The target was a DUF2922 domain-containing protein from Oceanobacillus.

Target sequence: MKITYSILYKNGHEDIVVQPLNDDNFKRIQKINGVIQTSIENNLDGRVTIGDESTDVKTIRLSEVARVHYQFSEE

Starting nanobody, numbered sequentially along the chain like the target: QVQLVESGGGLVQAGDSLRLACAASGITFDLYTMGWFRQAPGKEREYIARISDLDDSTYYADSVKGRYTISRDNAKNTAYLQMNSLKPEDTANYYCAASLIDGSYFEPKDAHYWGQGTQVTVSS

Backbone model:
């Protein structure tokens, strides 16, 4: 299972980040999604690191984000 | 409304211990990295400790490492600072802070909320 984040920045740029989701990281990812939601809803400068730690990760300043779209899928 | 309320400060003698608490309301506490700062009279505010929201990993400034322990109880929406082997140099107003970061980094400008502070005074 994975989450695909589609991140639209306030300057119009967009990132796609694939986050693996499994039993070992499920609670951590729930917290990250909560941070994203809370930061955007309250216009706060939160910060999260998402992606596949072995191949590709991004650290995102949430004050720069206009919208996040989440998509859950099987591998 | 968000409130961070520090408690547990006071007047103690060198060598004593104190435990500070920071009770939070108005936030989803377990999403926040919690930190402690202090400010002595006439000095700049010093970052002394933080505990990550993700994995409870900790950081300590060299000035307090080995003497202070930060912890959190998410069920009570409270962060703690256990201060042992206190020295007169630890005399300061102690502030807690909360930030929506993933716990790997915390600077004063990253704090989204601050408490009002609790005074710790350590006499010789």
């Amino acid at each position: 299972m994975k989450i695909t984040y589609s991140i639209l920045y306030k300057n119009g740029h967009e990132d796609i980040v694939v986050q693996p989701l499994n039993d070992d990281n499920f609670k951590r990812i729930q917290k990250i999604n909560g941070v994203i939601q809370t930061s955007i809803e309250n216009n706060l400068d939160g910060r999260v690191t998402i992606g596949d730690e072995s191949t590709d990760v991004k650290t995102i300043r949430l004050s720069e984000v206009a919208r996040v779209h989440y998509q859950f899928s099987e591998e | 409304q968000v409130q961070l309320v520090e408690s547990g400060g006071g007047l103690v003698q060198a060598g004593d211990s104190l435990r500070l608490a920071c009770a939070a309301s108005g936030i989803t506490f377990d999403l926040y990295t919690m930190g402690w700062f202090r400010q002595a009279p006439g000095k700049e505010r010093e970052y002394i400790a933080r505990i990550s929201d993700l994995d409870d990993s900790t950081y300590y400034a060299d000035s307090v490492k080995g003497r202070y322990t930060i912890s959190r109880d998410n069920a009570k929406n409270t962060a703690y600072l256990q201060m042992n082997s206190l020295k007169p140099e630890d005399t300061a107003n102690y502030y807690c802070a909360a930030s929506l970061i993933d716990g790997s980094y915390f600077e004063p400008k990253d704090a989204h909320y601050w408490g009002q502070g609790t005074q710790v005074t350590v006499s010789s």

All structures and binding effects here were computed rather than measured, so they may be mistaken.

The first mutant, L54D, was strongly disfavored by the calculation. In the starting design, the nanobody's CDR2 residue Leu54 had rested against Arg28 and Lys31 on a target helix. An aspartate might seem a natural partner for two basic residues, but the mutant could not be placed reliably on the target. Arginine and lysine also have long hydrocarbon stems, and the leucine was probably using them as a greasy surface that a short carboxylate could not exploit.

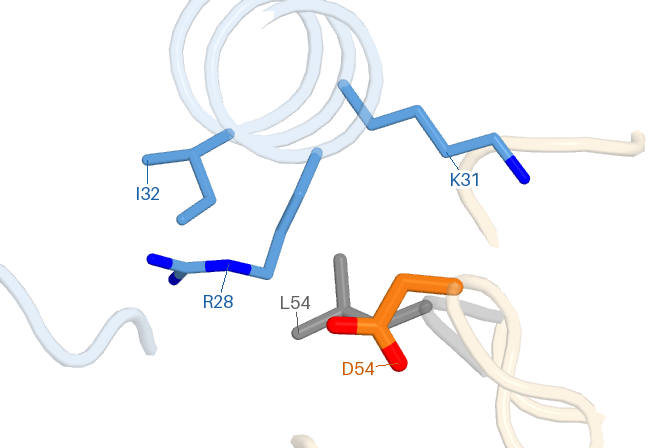
L54D is overlaid on the parent's pose near target Arg28, Lys31 and Ile32, with the old side chain gray, the new one orange and target residues blue. Dashes in these pictures mark polar contacts in a single prediction; some don't hold up in repeat predictions, and the text doesn't count them.

D110Q, in CDR3, was also heavily disfavored. The parent's Asp110 had formed a salt bridge with Arg47 on a target strand, and with glutamine there the complex had no dependable pose. Glutamine can still hydrogen bond but carries no charge, which suggested that the charge pairing mattered.

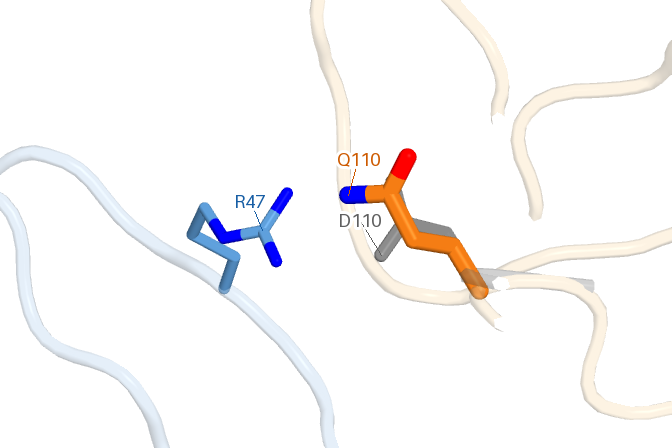
D110Q is shown with target Arg47, superimposed on the parent's pose.

The calculation came down hard against L100K. Leu100 of CDR3 had nestled among target Val35, Thr38, Ser39 and Leu44, where the helix meets a loop, while its backbone hydrogen bonded to that of target Arg47. No credible binding mode emerged for the lysine mutant. Putting a charge into this partly hydrophobic site would probably cost water contacts that the target could not replace.

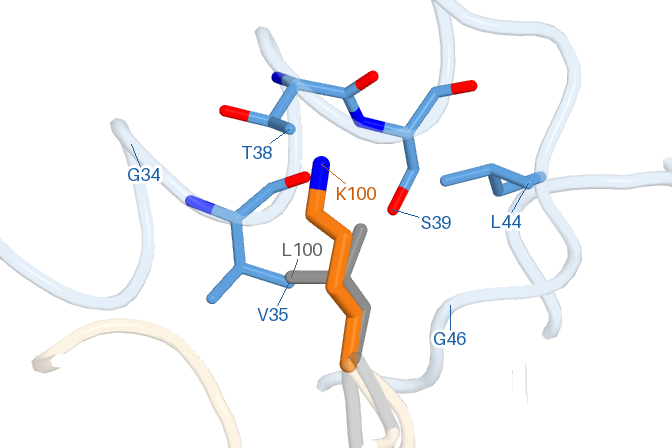
L100K is laid onto the parent's pose among target Val35, Thr38, Ser39 and Leu44.

L31V, in CDR1, was disfavored. The nanobody's Leu31 had lain against Lys31, Gly34 and Val35 of the target helix, and the mutant's placement was uncertain. Glycine leaves an open patch on a helix surface that a partner's side chain can cover. Valine is still hydrophobic, but being one carbon shorter it may not have reached that patch.

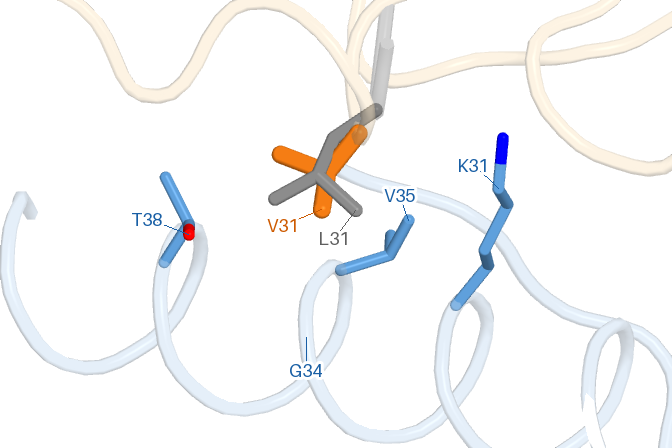
L31V is shown beside target Lys31, Gly34, Val35 and Thr38.

L54K was disfavored too, though less severely than the aspartate at that position. It replaced the leucine lying on target Arg28 and Lys31 with another positive charge, and no trustworthy pose resulted. Repulsion was a plausible contributor, but since both signs of charge had fared poorly, the simpler inference was that this spot preferred a nonpolar side chain.

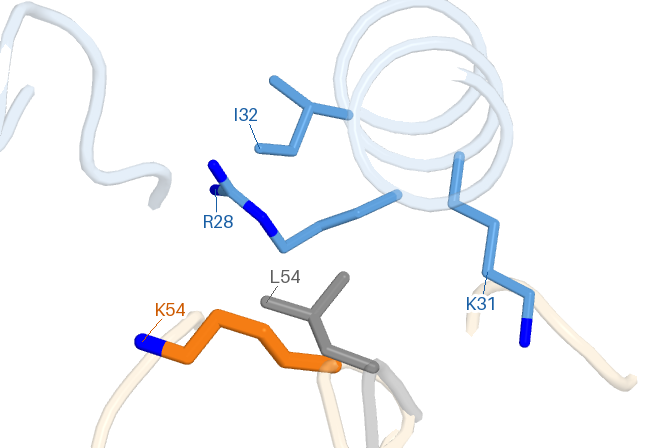
L54K is overlaid on the parent's pose next to target Arg28, Lys31 and Ile32.

The double mutant L54F/L100P was strongly disfavored. It changed both the leucine on target Arg28 and Lys31 and the leucine between the target's helix and loop, and left no convincing complex to inspect. Proline lacks an amide hydrogen and restricts the backbone, so it could have upset the pairing with target Arg47. Phenylalanine might also have been too bulky at 54, and the two effects could not be separated.

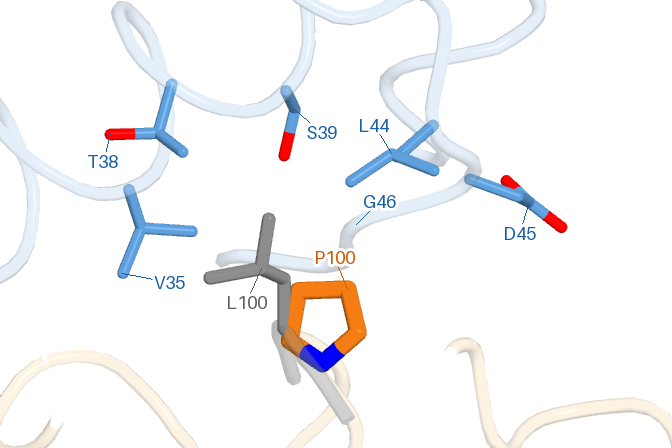
The L100P edit is placed on the parent's pose near target Val35, Thr38, Ser39 and Leu44.

With L100D, the calculation again disfavored the mutant by a wide margin and found no reliable pose. Aspartate resembles leucine in shape, but it offered a carboxylate where the parent had presented methyl groups to target Val35 and Leu44. Together with the lysine result, this pointed to a site that tolerated neither charge.

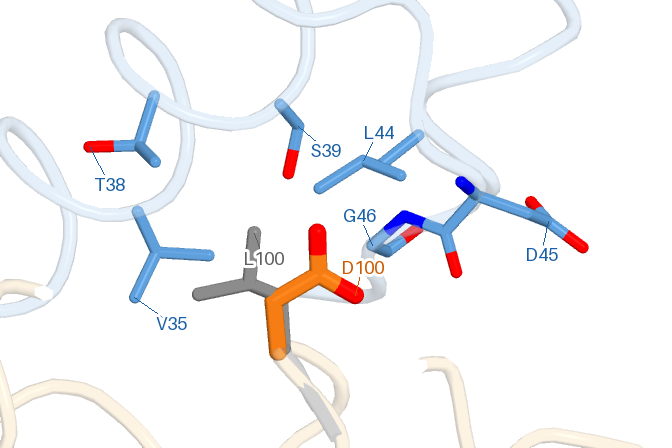
L100D is superimposed on the parent's pose with target Val35, Thr38, Ser39, Leu44 and Asp45.

D53R/H112Y was heavily disfavored as well. In the parent, the backbone of CDR2 Asp53 had hydrogen bonded to target Lys31, while CDR3 His112 had touched target Leu44 and Asp45 and hydrogen bonded to the latter's backbone. The mutant's docking was too uncertain to interpret. Arginine could have been repelled by the target lysine, or tyrosine could have crowded the loop, but neither edit was tested alone.

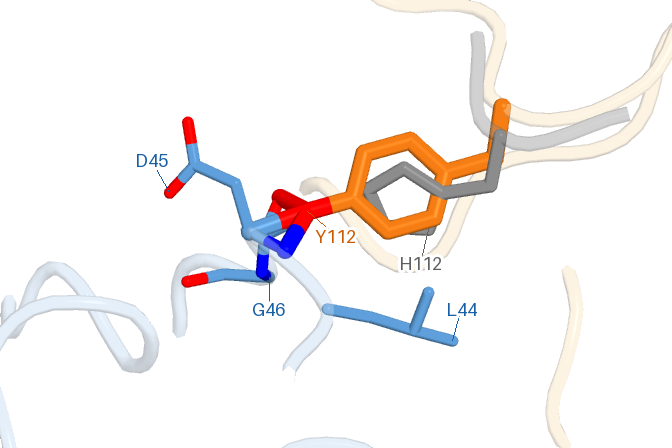
The H112Y edit is shown against target Leu44, Asp45 and Gly46.

Y105F/D110H, both in CDR3, was strongly disfavored by the calculation and gave no dependable pose. The nanobody's Tyr105 had only grazed target Arg47, whereas Asp110 had made the salt bridge to it. Losing the acid was the likelier explanation, given D110Q, although removing the tyrosine hydroxyl may have contributed.

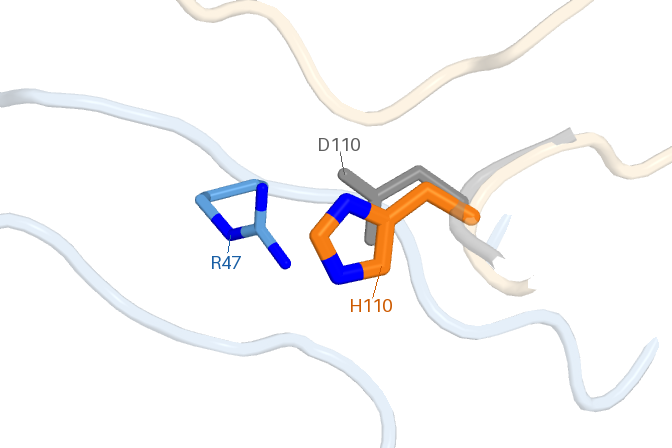
The D110H edit is laid onto the parent's pose beside target Arg47.

L54V was favored, and this mutant became the parent. Where leucine had leaned on target Arg28 and Lys31, valine settled against target Ile32. A compact hydrocarbon side chain apparently suited this part of the helix, consistent with the poor showing of the charged replacements. The Ile32 contact did not persist in later parents, so it was probably not the whole explanation.

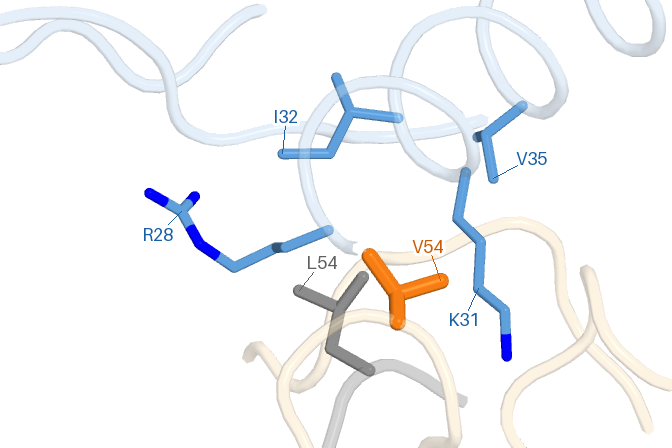
L54V is shown with target Arg28, Lys31, Ile32 and Val35.

On that new parent, S104G was disfavored. Ser104 in CDR3 had only brushed target Arg47, and glycine made no consistent contact. Elsewhere, the nanobody's Val54 shifted from target Ile32 to Arg28. These small changes did not clearly explain the outcome.

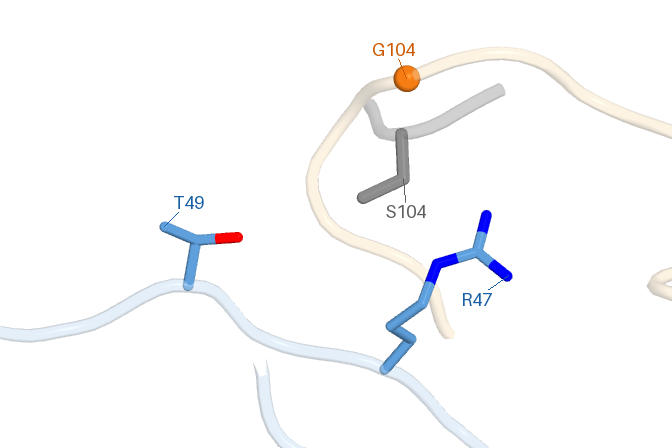
S104G is shown near target Arg47 and Thr49.

The calculation favored H112V, which was carried forward. Valine kept the histidine's contact with target Leu44 but gave up both the packing and the hydrogen bond to target Asp45. The neighboring nanobody residue Tyr113 now also lay against Leu44, and CDR3 Asp102 reached target Ile32. Meanwhile, the nanobody's Leu31 lost target Lys31, and its Val54 lost target Ile32. A smaller residue at 112 may have let the end of CDR3 close around Leu44, outweighing the lost hydrogen bond.

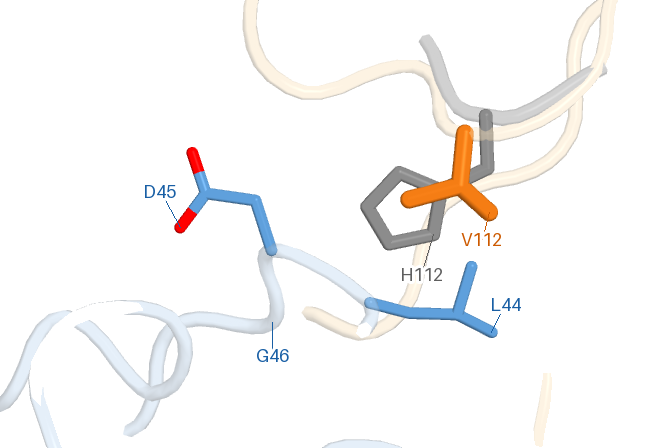
H112V is shown beside target Leu44, Asp45 and Gly46.

V54E was strongly disfavored. In this parent, Val54 had rested on target Lys31, and with glutamate the complex could no longer be modelled with confidence. A longer reach than aspartate did not make an acid acceptable. Despite the basic target residues nearby, every charged side chain tried here had been disfavored, presumably because the position needed nonpolar packing.

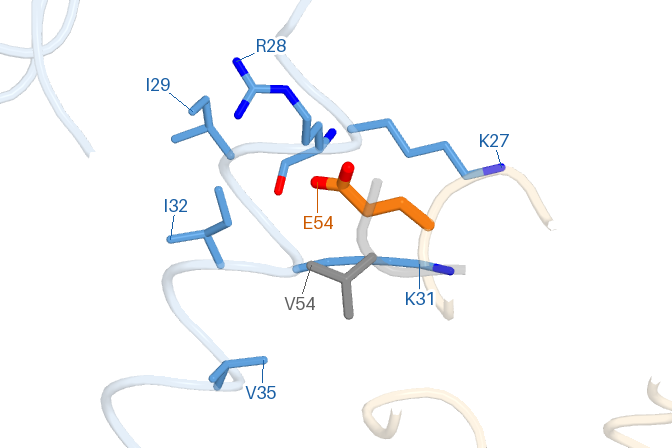
V54E is overlaid on the parent's pose near target Arg28, Lys31, Ile32 and Val35.

Next door, D53F was favored by the calculation and was kept. Asp53 had by then been making only marginal contact with target Lys31. Phenylalanine restored the backbone hydrogen bond to that lysine and spread its ring over target Lys31, Ile32 and Val35. The nanobody's Leu31 regained target Lys31 and its Val54 picked up target Arg28, although its Asp102 left target Ile32. The likely benefit was that an underused acid had been exchanged for a ring covering the helix's hydrophobic face.

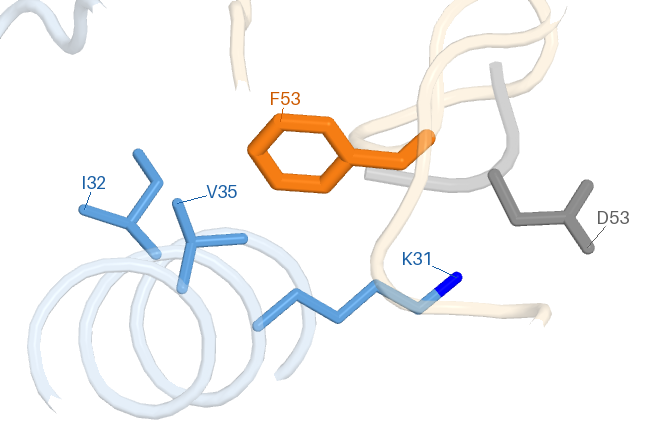
D53F is shown against target Lys31, Ile32 and Val35.

F53P/V112H was disfavored by a large margin. Proline retained the backbone hydrogen bond to target Lys31 but lost all of the ring's packing, while histidine recovered its earlier contacts with target Asp45. CDR3 also rearranged. Its Ile101 moved against target Asp45 and Gly46, and its Asp102 lost the backbone pairing with target Arg47, the packing on Val48 and the hydrogen bond to the Thr49 backbone. Weaker engagement of both helix and strand plausibly explained the result, though it could not be assigned to either edit.

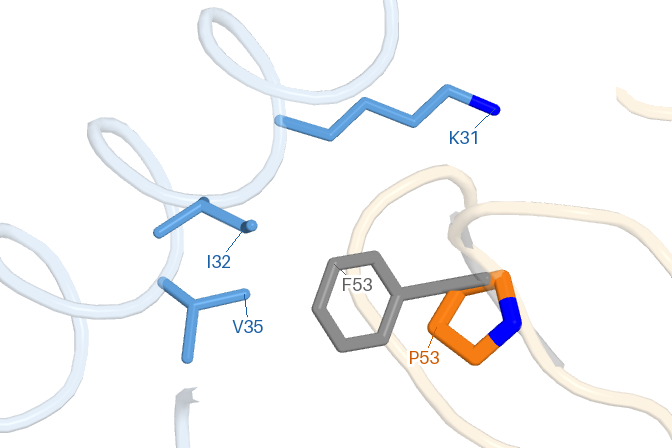
The F53P edit is shown with target Lys31, Ile32 and Val35.

The calculation also disfavored F53Y. Tyrosine preserved the backbone hydrogen bond and the packing on target Lys31 and Val35, but no longer touched target Ile32. Its hydroxyl gained no hydrogen bond to the target, so the extra polar group may have been a burden on a mostly nonpolar surface.

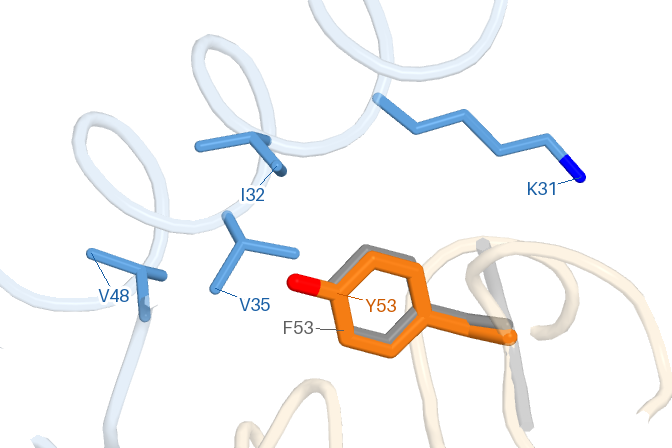
F53Y is shown near target Lys31, Ile32, Val35 and Val48.

L100R was heavily disfavored. Arginine kept the leucine's backbone pairing with target Arg47 and its packing on target Val35 and Leu44, and it formed hydrogen bonds to target Thr38 and Ser39. The nanobody's Tyr113, however, lost target Leu44. As with lysine and aspartate, the cost of enclosing a charge probably dominated, and new hydrogen bonds to neutral partners did not repay it.

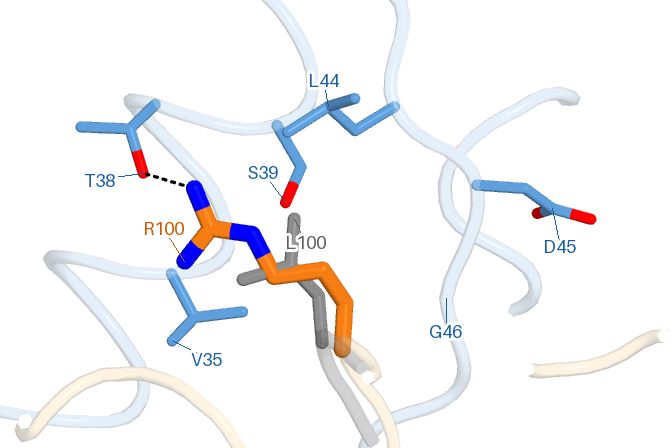
L100R is shown among target Val35, Thr38, Ser39 and Leu44.

S104G/V112N was favored by the calculation and became the parent. Asparagine traded valine's packing on target Leu44 for a hydrogen bond to the backbone of target Asp45, while the nanobody's Tyr113 stayed on Leu44. Gly104 lightly touched target Arg47, where serine had lacked any steady contact, and the backbone of the adjacent Gly103 gained a hydrogen bond to that arginine. The nanobody's Phe53 lost target Ile32. Asparagine may have combined compactness with the hydrogen bond histidine once made, and glycine may have helped the loop turn. Since S104G alone had been disfavored on an earlier parent and V112N was never tried alone, only the pair could be credited.

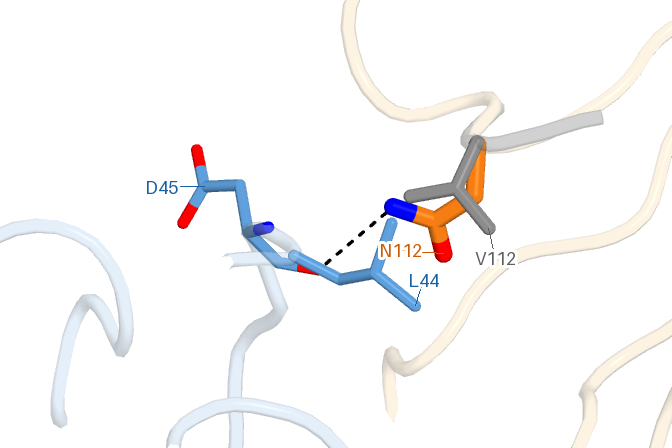
The V112N edit is shown beside target Leu44 and Asp45.

That mutant was the best design overall. It differed from the start by D53F/L54V/S104G/H112N, was strongly favored over it, and had a confidently predicted interface.

Final sequence: QVQLVESGGGLVQAGDSLRLACAASGITFDLYTMGWFRQAPGKEREYIARISFVDDSTYYADSVKGRYTISRDNAKNTAYLQMNSLKPEDTANYYCAASLIDGGYFEPKDANYWGQGTQVTVSS

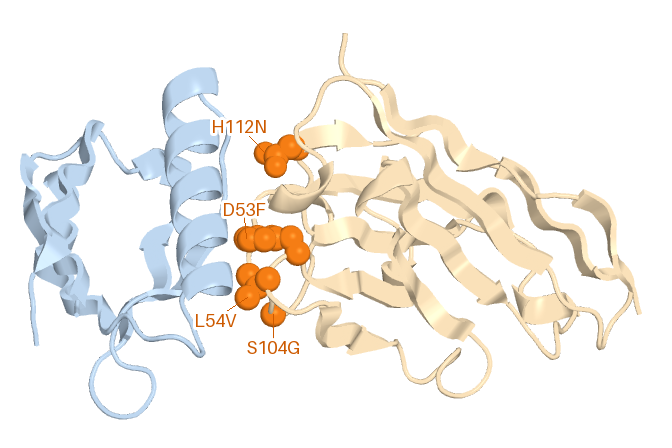
The final complex is shown with the target pale blue, the nanobody pale orange and the side chains that differ from the start as orange spheres.

Taken together, the predictions favored nonpolar nanobody side chains along the target helix. These were leucine at 31 over target Gly34 and Val35, phenylalanine at 53 over target Lys31 and Val35, and a compact valine at 54 near target Arg28. Leucine was preferred at 100, between the helix and target Leu44, with Tyr113 of the nanobody also covering that leucine.

Along the target strand and loop, the predictions favored more polar interactions. The nanobody's Leu100 and Asp102 paired through their backbones with target Arg47, and the backbones of its Gly103 and Tyr105 also hydrogen bonded to that residue. Position 110 appeared to need an acid, which in the final model bridged target Arg47 and Arg61. Position 112 suited a small residue, either valine or, alongside Gly104, an asparagine bonded to the backbone of target Asp45.

The changes to avoid, according to the predictions, were a charge of either sign at nanobody position 54 or 100, a shorter side chain at 31, a ring hydroxyl at 53 and loss of the acid at 110. Proline at 53 or 100 was also suspect, though it was only ever tried together with another edit.